A helical minibinder against ribonuclease H

The starting design is a 93-residue minibinder that lays its second helix against a mostly helical patch of ribonuclease H from Vibrionaceae, with further contacts from its first and third helices. All structures and outcomes here are computed, so the rankings reflect predicted interfaces and not measured affinities.

Target sequence: MKKISIYSRGSCDASTRIGFYASQLEYNGRLKNIQGNLSDTTANRCVIVGCIEAVSLLKEACDVEIFTSTKIGVEKYALDKGVNKDLIGELIKLLITKGCKYQFTTLEGQGDWINKKICNNG

Starting binder: HHRRRRRRRRRRQEFLEILKELRRYLRQQENMEDFIINFLIIINVLIELIRSAGSEEEFEAILKAFMRYYEEFLRNRDSHRRRRRRRRRRRSQ

The two are predicted to dock like this:
Amino acid sequence: MKKISIYSRGSCDASTRIGFYASQLEYNGRLKNIQGNLSDTTANRCVIVGCIEAVSLLKEACDVEIFTSTKIGVEKYALDKGVNKDLIGELIKLLITKGCKYQFTTLEGQGDWINKKICNNG
Amino acid sequence: HHRRRRRRRRRRQEFLEILKELRRYLRQQENMEDFIINFLIIINVLIELIRSAGSEEEFEAILKAFMRYYEEFLRNRDSHRRRRRRRRRRRSQ
């Protein structure tokens, strides 16, 4: 099973509510960058959508590790809680239906590092 | 034809109720260890997949996935129990 690292970041302008996500898939030094915009959203929702879009690109079952700079609500989802449980549910549903193993890792305070990783390689 | 459709619908409902009861039981645990949290996440997703399943093939895939995750949960639970027993035995001497 291929080991895939996914890095995701997001931002949102609170006044316009227009958000942006950027994510990178990495496999054995090979990189694939993706990005997009969302309306009527938040930064954390953008991070999760970036994860969903990245996982959607997988063509086979993979061992996936997902890196974000903040907790996105995965543990809250276990208790049917969190404002973003709809998107967390979609993300995990996608991982399971693709037959993936998955792990979520929060790189607390390292948003700048994730930003640089995605921008410098893409 | 109606008898087979009714039987399949009842089978899905029975499994759905099993998942809901298991979820209720696990949420009541005093200590929410990671292996419990992880299994709860899986149960939530499987419940949603059952509700959206349009074919018997999809339902059978959900059952197979559940059995795999349930076996993993049991292994992790047994491993956790052994670690706690060893710590208590060492301290009691």

On helix 2, binder Ile41, Ile42 and Val45 cover a hydrophobic surface formed by target Val74, Tyr77, Ala78, Ile92, Ile96 and Tyr102. Binder Asn44 hydrogen-bonds to the backbone of target Tyr77, and binder Arg27, on helix 1, does the same with target Ala78. From helix 3, binder Tyr69 rests against target Ile96.

The first design carries E72F and ranks worse than the start. Neither side chain makes a steady target contact from this helix 3 position. Binder Arg27 loses its hydrogen bond to target Ala78, so the cost may be indirect. The mutation is dropped.

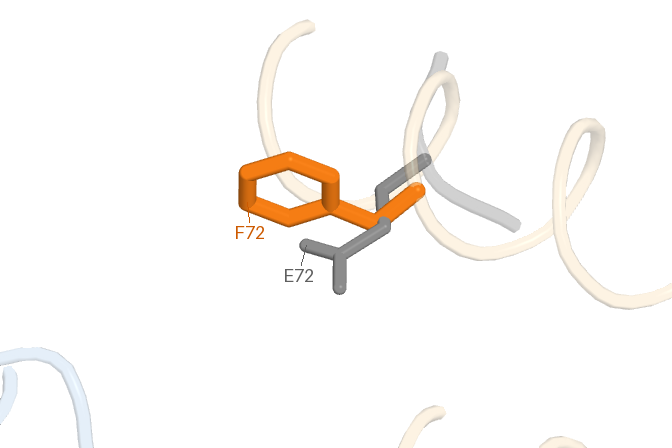
E72F, with the old side chain gray and the new one orange; target residues, blue in these close-ups, are too distant to appear here. These views use one predicted model apiece and draw its polar contacts as dashes; the text counts only contacts that most of the models share.

I41L, on helix 2, comes out ahead of the start in the prediction. Leucine keeps the contacts with target Val74, Tyr77, Ala78 and Ile92 and also reaches Tyr102. Binder Asn38 now lies against that tyrosine and hydrogen-bonds to it through its own backbone, while binder Tyr69 bonds to the backbone of target Cys100. Binder Leu49 loses touch with target Thr97. Moving the side chain's branch point outward probably lets the helix settle better, and this becomes the best design so far.

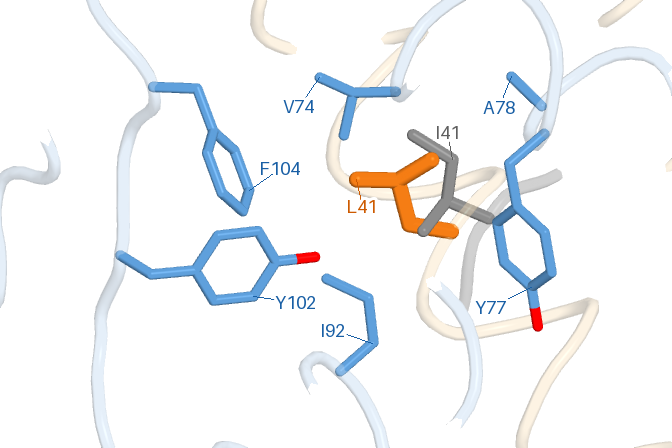
I41L among target Val74, Tyr77, Ala78, Ile92, Tyr102 and Phe104.

Adding R27W leaves the ranking about the same. Tryptophan preserves the hydrogen bond to target Ala78 and the contact with Leu79. It leans against target Asp80, where arginine forms a salt bridge in the I41L design. Packing may make up for the lost charge pair, but Arg27 stays.

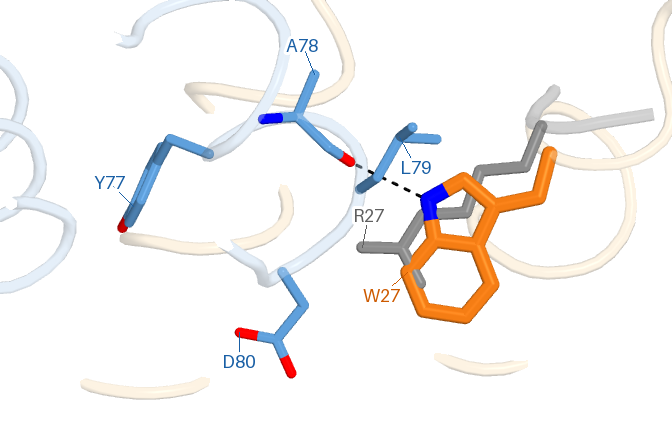
R27W beside target Tyr77, Ala78, Leu79 and Asp80.

D34N is far inferior by the score to the best design so far. Binder Asp34, on helix 2, sits near target Glu75, so removing its charge might be expected to relieve repulsion. Yet asparagine finds no steady partner, and binder Asn38 loses its hold on target Tyr102. The local contacts do not explain the drop. Asp34 is kept.

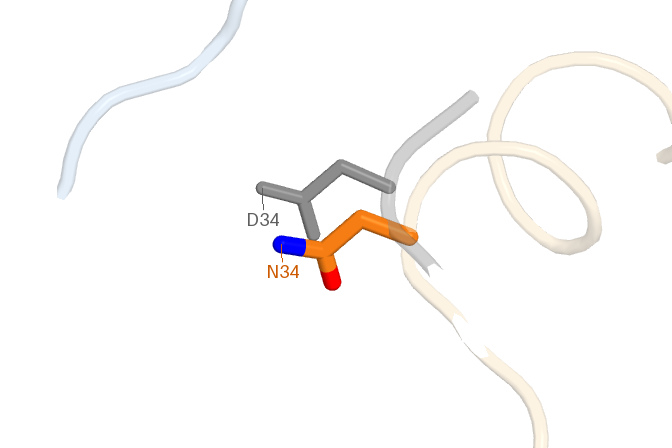
D34N, with no target residue near enough to draw.

L40Y + I42N ranks far worse and is discarded. In helix 2, Leu40 normally touches target Ala78, and Ile42 touches target Ile96 and Tyr102. The mutant cannot be placed reliably on the target. Tyrosine may be too bulky, or asparagine too polar for the hydrophobic surface, but the effects cannot be separated.

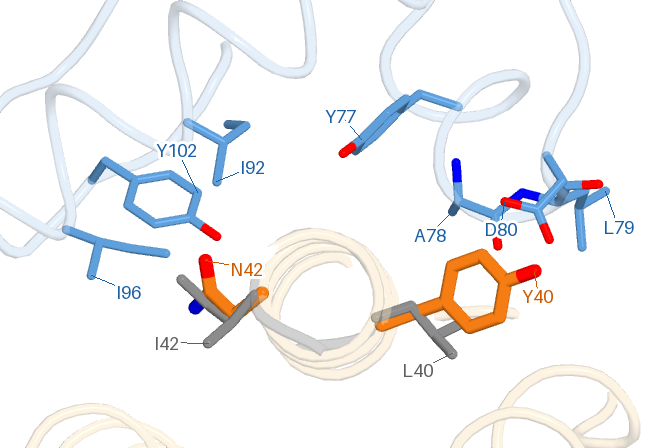
L40Y + I42N overlaid on the earlier design's pose, near target Tyr77, Ala78, Ile96 and Tyr102.

S52E + Y69Q comes out far behind in the prediction. Glu52 gives helix 2 a salt bridge to target Lys93 where serine had no lasting contact. Gln69, however, gives up tyrosine's packing against target Ile96 and its bond to Cys100. Target Tyr102 also loses its hydrogen bond with binder Asn38 and its contact with binder Ile42. These losses plausibly outweigh the new charge pair, and neither mutation is kept.

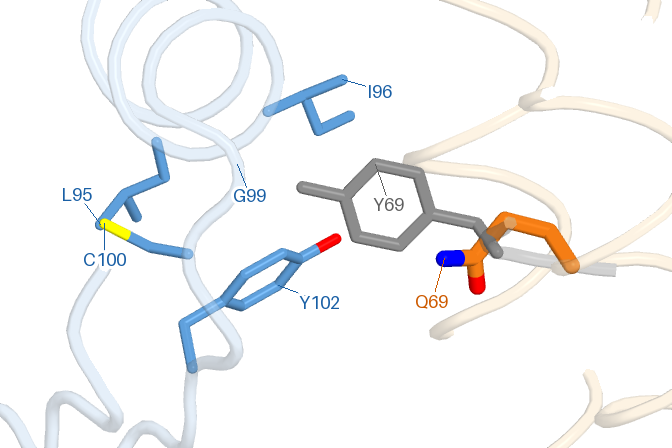
Y69Q near target Leu95, Ile96, Cys100 and Tyr102.

With N38G, the design ranks far worse. Glycine only grazes target Tyr102, and the backbone hydrogen bond disappears. Having no side chain, it offers little to pack with and may also loosen helix 2. Asn38 remains.

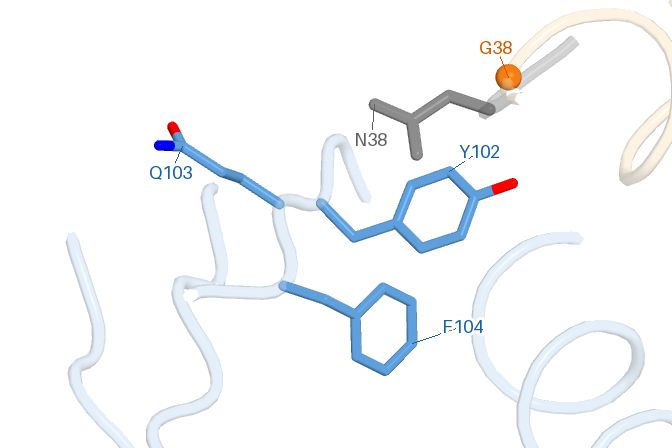
N38G opposite target Tyr102, Gln103 and Phe104.

R23F + E48I is far inferior by the score and is set aside. Phenylalanine cannot replace the salt bridge from Arg23, on helix 1, to target Asp80, while Glu48, on helix 2, has no regular target partner to lose. The missing bridge is a reasonable suspect, but the mutant's placement is uncertain and neither change is tested alone.

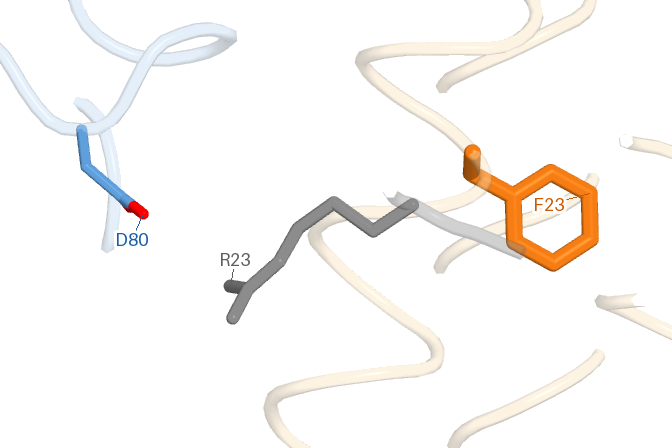
R23F overlaid on the earlier design's pose, with target Asp80.

R27T + L46M ranks worse. The shorter Thr27 still touches target Leu79 but loses the polar links to Ala78 and Asp80. On helix 2, Met46 only brushes target Ile96, which leucine packed against. Binder Asn44 gains a bond to the backbone of target Ala78, but binder Asn38 parts from target Tyr102. Either mutation could be responsible, and both are dropped.

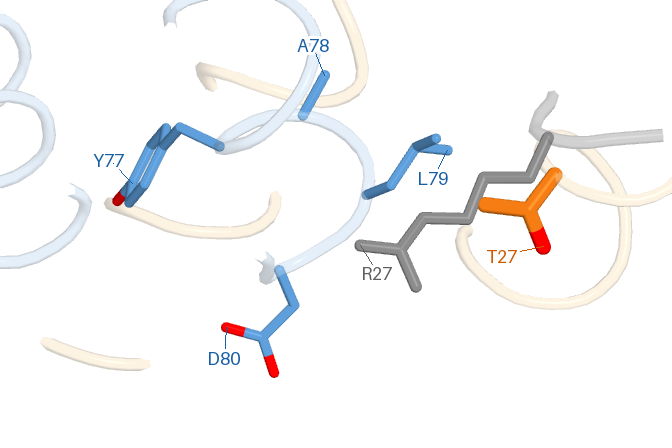
R27T beside target Tyr77, Ala78, Leu79 and Asp80.

I37K + N38L comes out about level in the prediction. Lys37 turns a packing contact with target Glu75 into a salt bridge, and Leu38 lies against target Tyr102 without the backbone hydrogen bond. Binder Asn44 and Val45 gain hydrogen bonds to target Ala78 and Tyr77, respectively, while binder Ile42 loses target Tyr102. Set beside N38G, this suggests that packing at position 38 may matter more than asparagine itself, although Lys37 could be masking a cost. The pair is not carried forward.

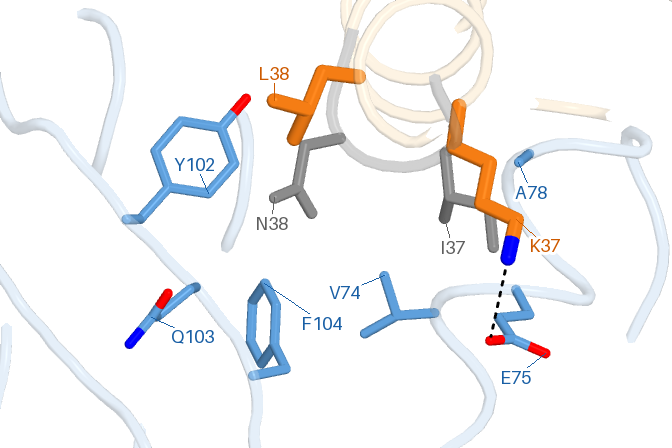
I37K + N38L near target Val74, Glu75, Tyr102 and Phe104.

E72Q is inferior by the score. In the I41L design, binder Glu72 lies against target Lys101, and glutamine keeps that contact. Losing the negative charge beside a lysine is a plausible cause, so Glu72 stays.

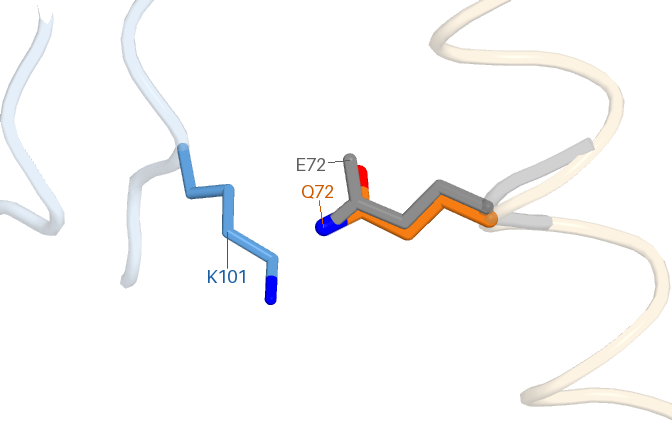
E72Q next to target Lys101.

I42V + L49M is superior by the score to I41L alone. The smaller Val42 still meets target Ile96 and Tyr102, and the flexible Met49 lies along target Lys93 as leucine did. The new contact is elsewhere, with binder Tyr69 now also packing against target Cys100. A subtle adjustment of fit seems likely, though neither mutation can take the credit alone. Both join I41L in the best design so far.

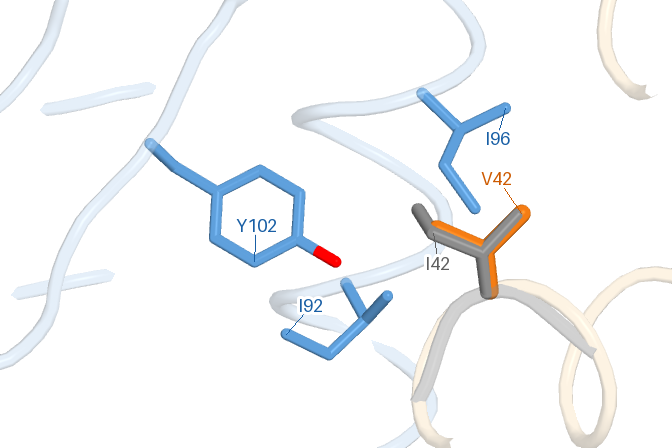
I42V against target Ile92, Ile96 and Tyr102.

On that background, R11D + N31E ranks about the same. Position 11 is in helix 1 and position 31 in a loop, and neither engages the target before or after. That probably explains why the charge changes are tolerated. They are not kept.

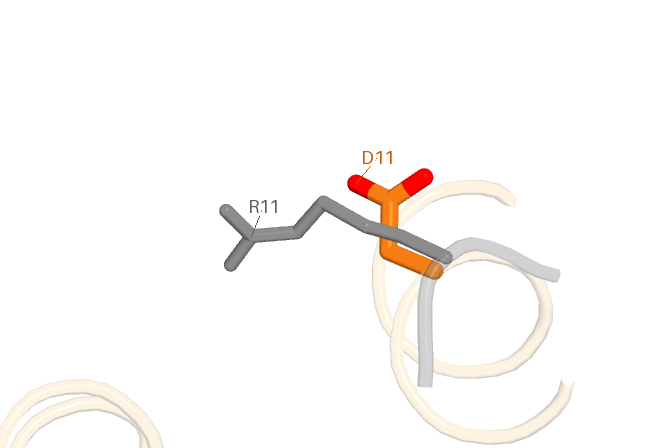
R11D, with no target residue within drawing distance.

R27K + V42Y comes out far behind in the prediction and is discarded. No dependable binding pose emerges. Lysine keeps the charge but may not reproduce arginine's links to target Ala78, Leu79 and Asp80, while tyrosine may crowd the space valine fills against target Ile96 and Tyr102. Since position 27 tolerates tryptophan, crowding at 42 is a tempting but unproven explanation.

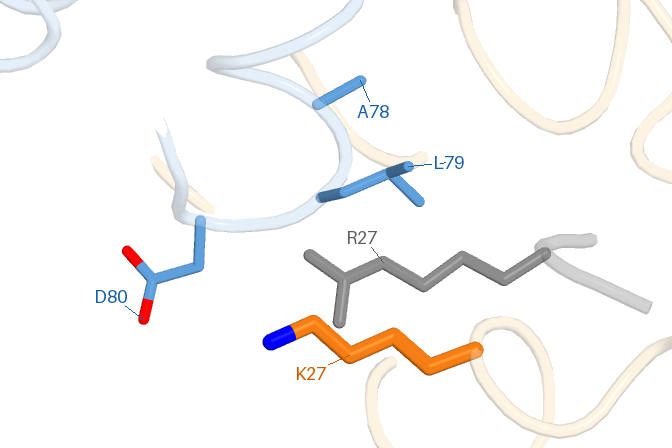
R27K beside target Ala78, Leu79 and Asp80.

Y69L ranks far worse. Leucine still reaches target Ile96 but loses both the packing and the backbone hydrogen bond at target Cys100. Together with the design containing Y69Q, this suggests that the site favors tyrosine's combination of a ring and a hydroxyl. Tyr69 is retained.

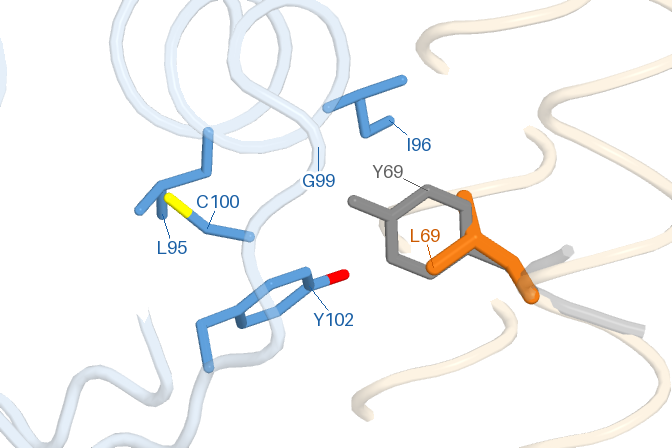
Y69L near target Leu95, Ile96, Cys100 and Tyr102.

N44P + M49A is far inferior by the score and is dropped. Pro44 loses asparagine's hydrogen bond and most of its contact with target Tyr77, and Ala49 falls short of target Lys93. Binder Val45 also comes away from target Tyr77. Proline probably distorts helix 2, though the shortened side chain at 49 may contribute.

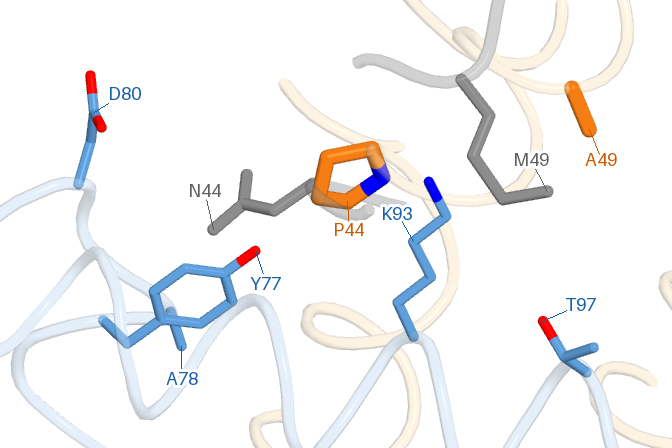
N44P + M49A near target Tyr77, Ala78, Lys93 and Thr97.

The best design overall is I41L + I42V + L49M, which ranks far better than the start and has a confidently predicted interface.

Final binder: HHRRRRRRRRRRQEFLEILKELRRYLRQQENMEDFIINFLLVINVLIEMIRSAGSEEEFEAILKAFMRYYEEFLRNRDSHRRRRRRRRRRRSQ

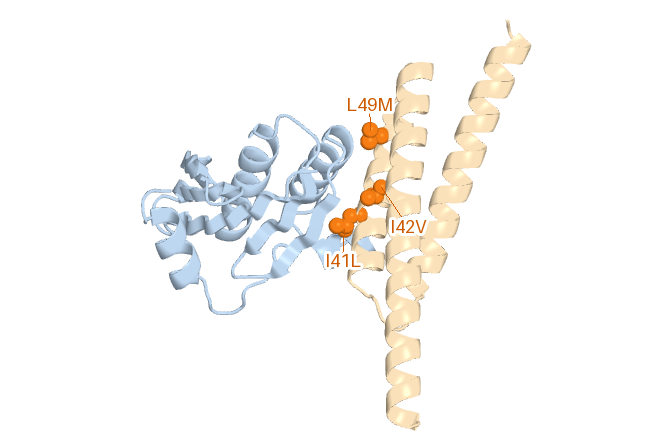
The final complex, with the target pale blue, the binder pale orange, and the I41L, I42V and L49M side chains as orange spheres.

Against this target, the predictions favor an unbroken helix presenting modest aliphatic side chains. Binder Leu41, Val42 and Val45 cover the surface around target Tyr77, Ile92, Ile96 and Tyr102, flanked by binder Leu40 on target Ala78 and binder Met49 along target Lys93. Position 38 appears to need a side chain that reaches target Tyr102.

Around that core, the predictions favor binder Tyr69 bonding to the backbone of target Cys100 and binder Asn44 to that of target Tyr77. Complementary charges line the edge, with binder Arg23 and Arg27 at target Asp80 and binder Glu72 at target Lys101, although tryptophan also serves at 27.

The single mutations argue against glycine at 38, leucine at 69, a neutral residue at 72 and, for unclear reasons, asparagine at 34. Less certainly, the paired mutations argue against proline at 44, polar or bulky residues at 42, and losing the arginine at 23.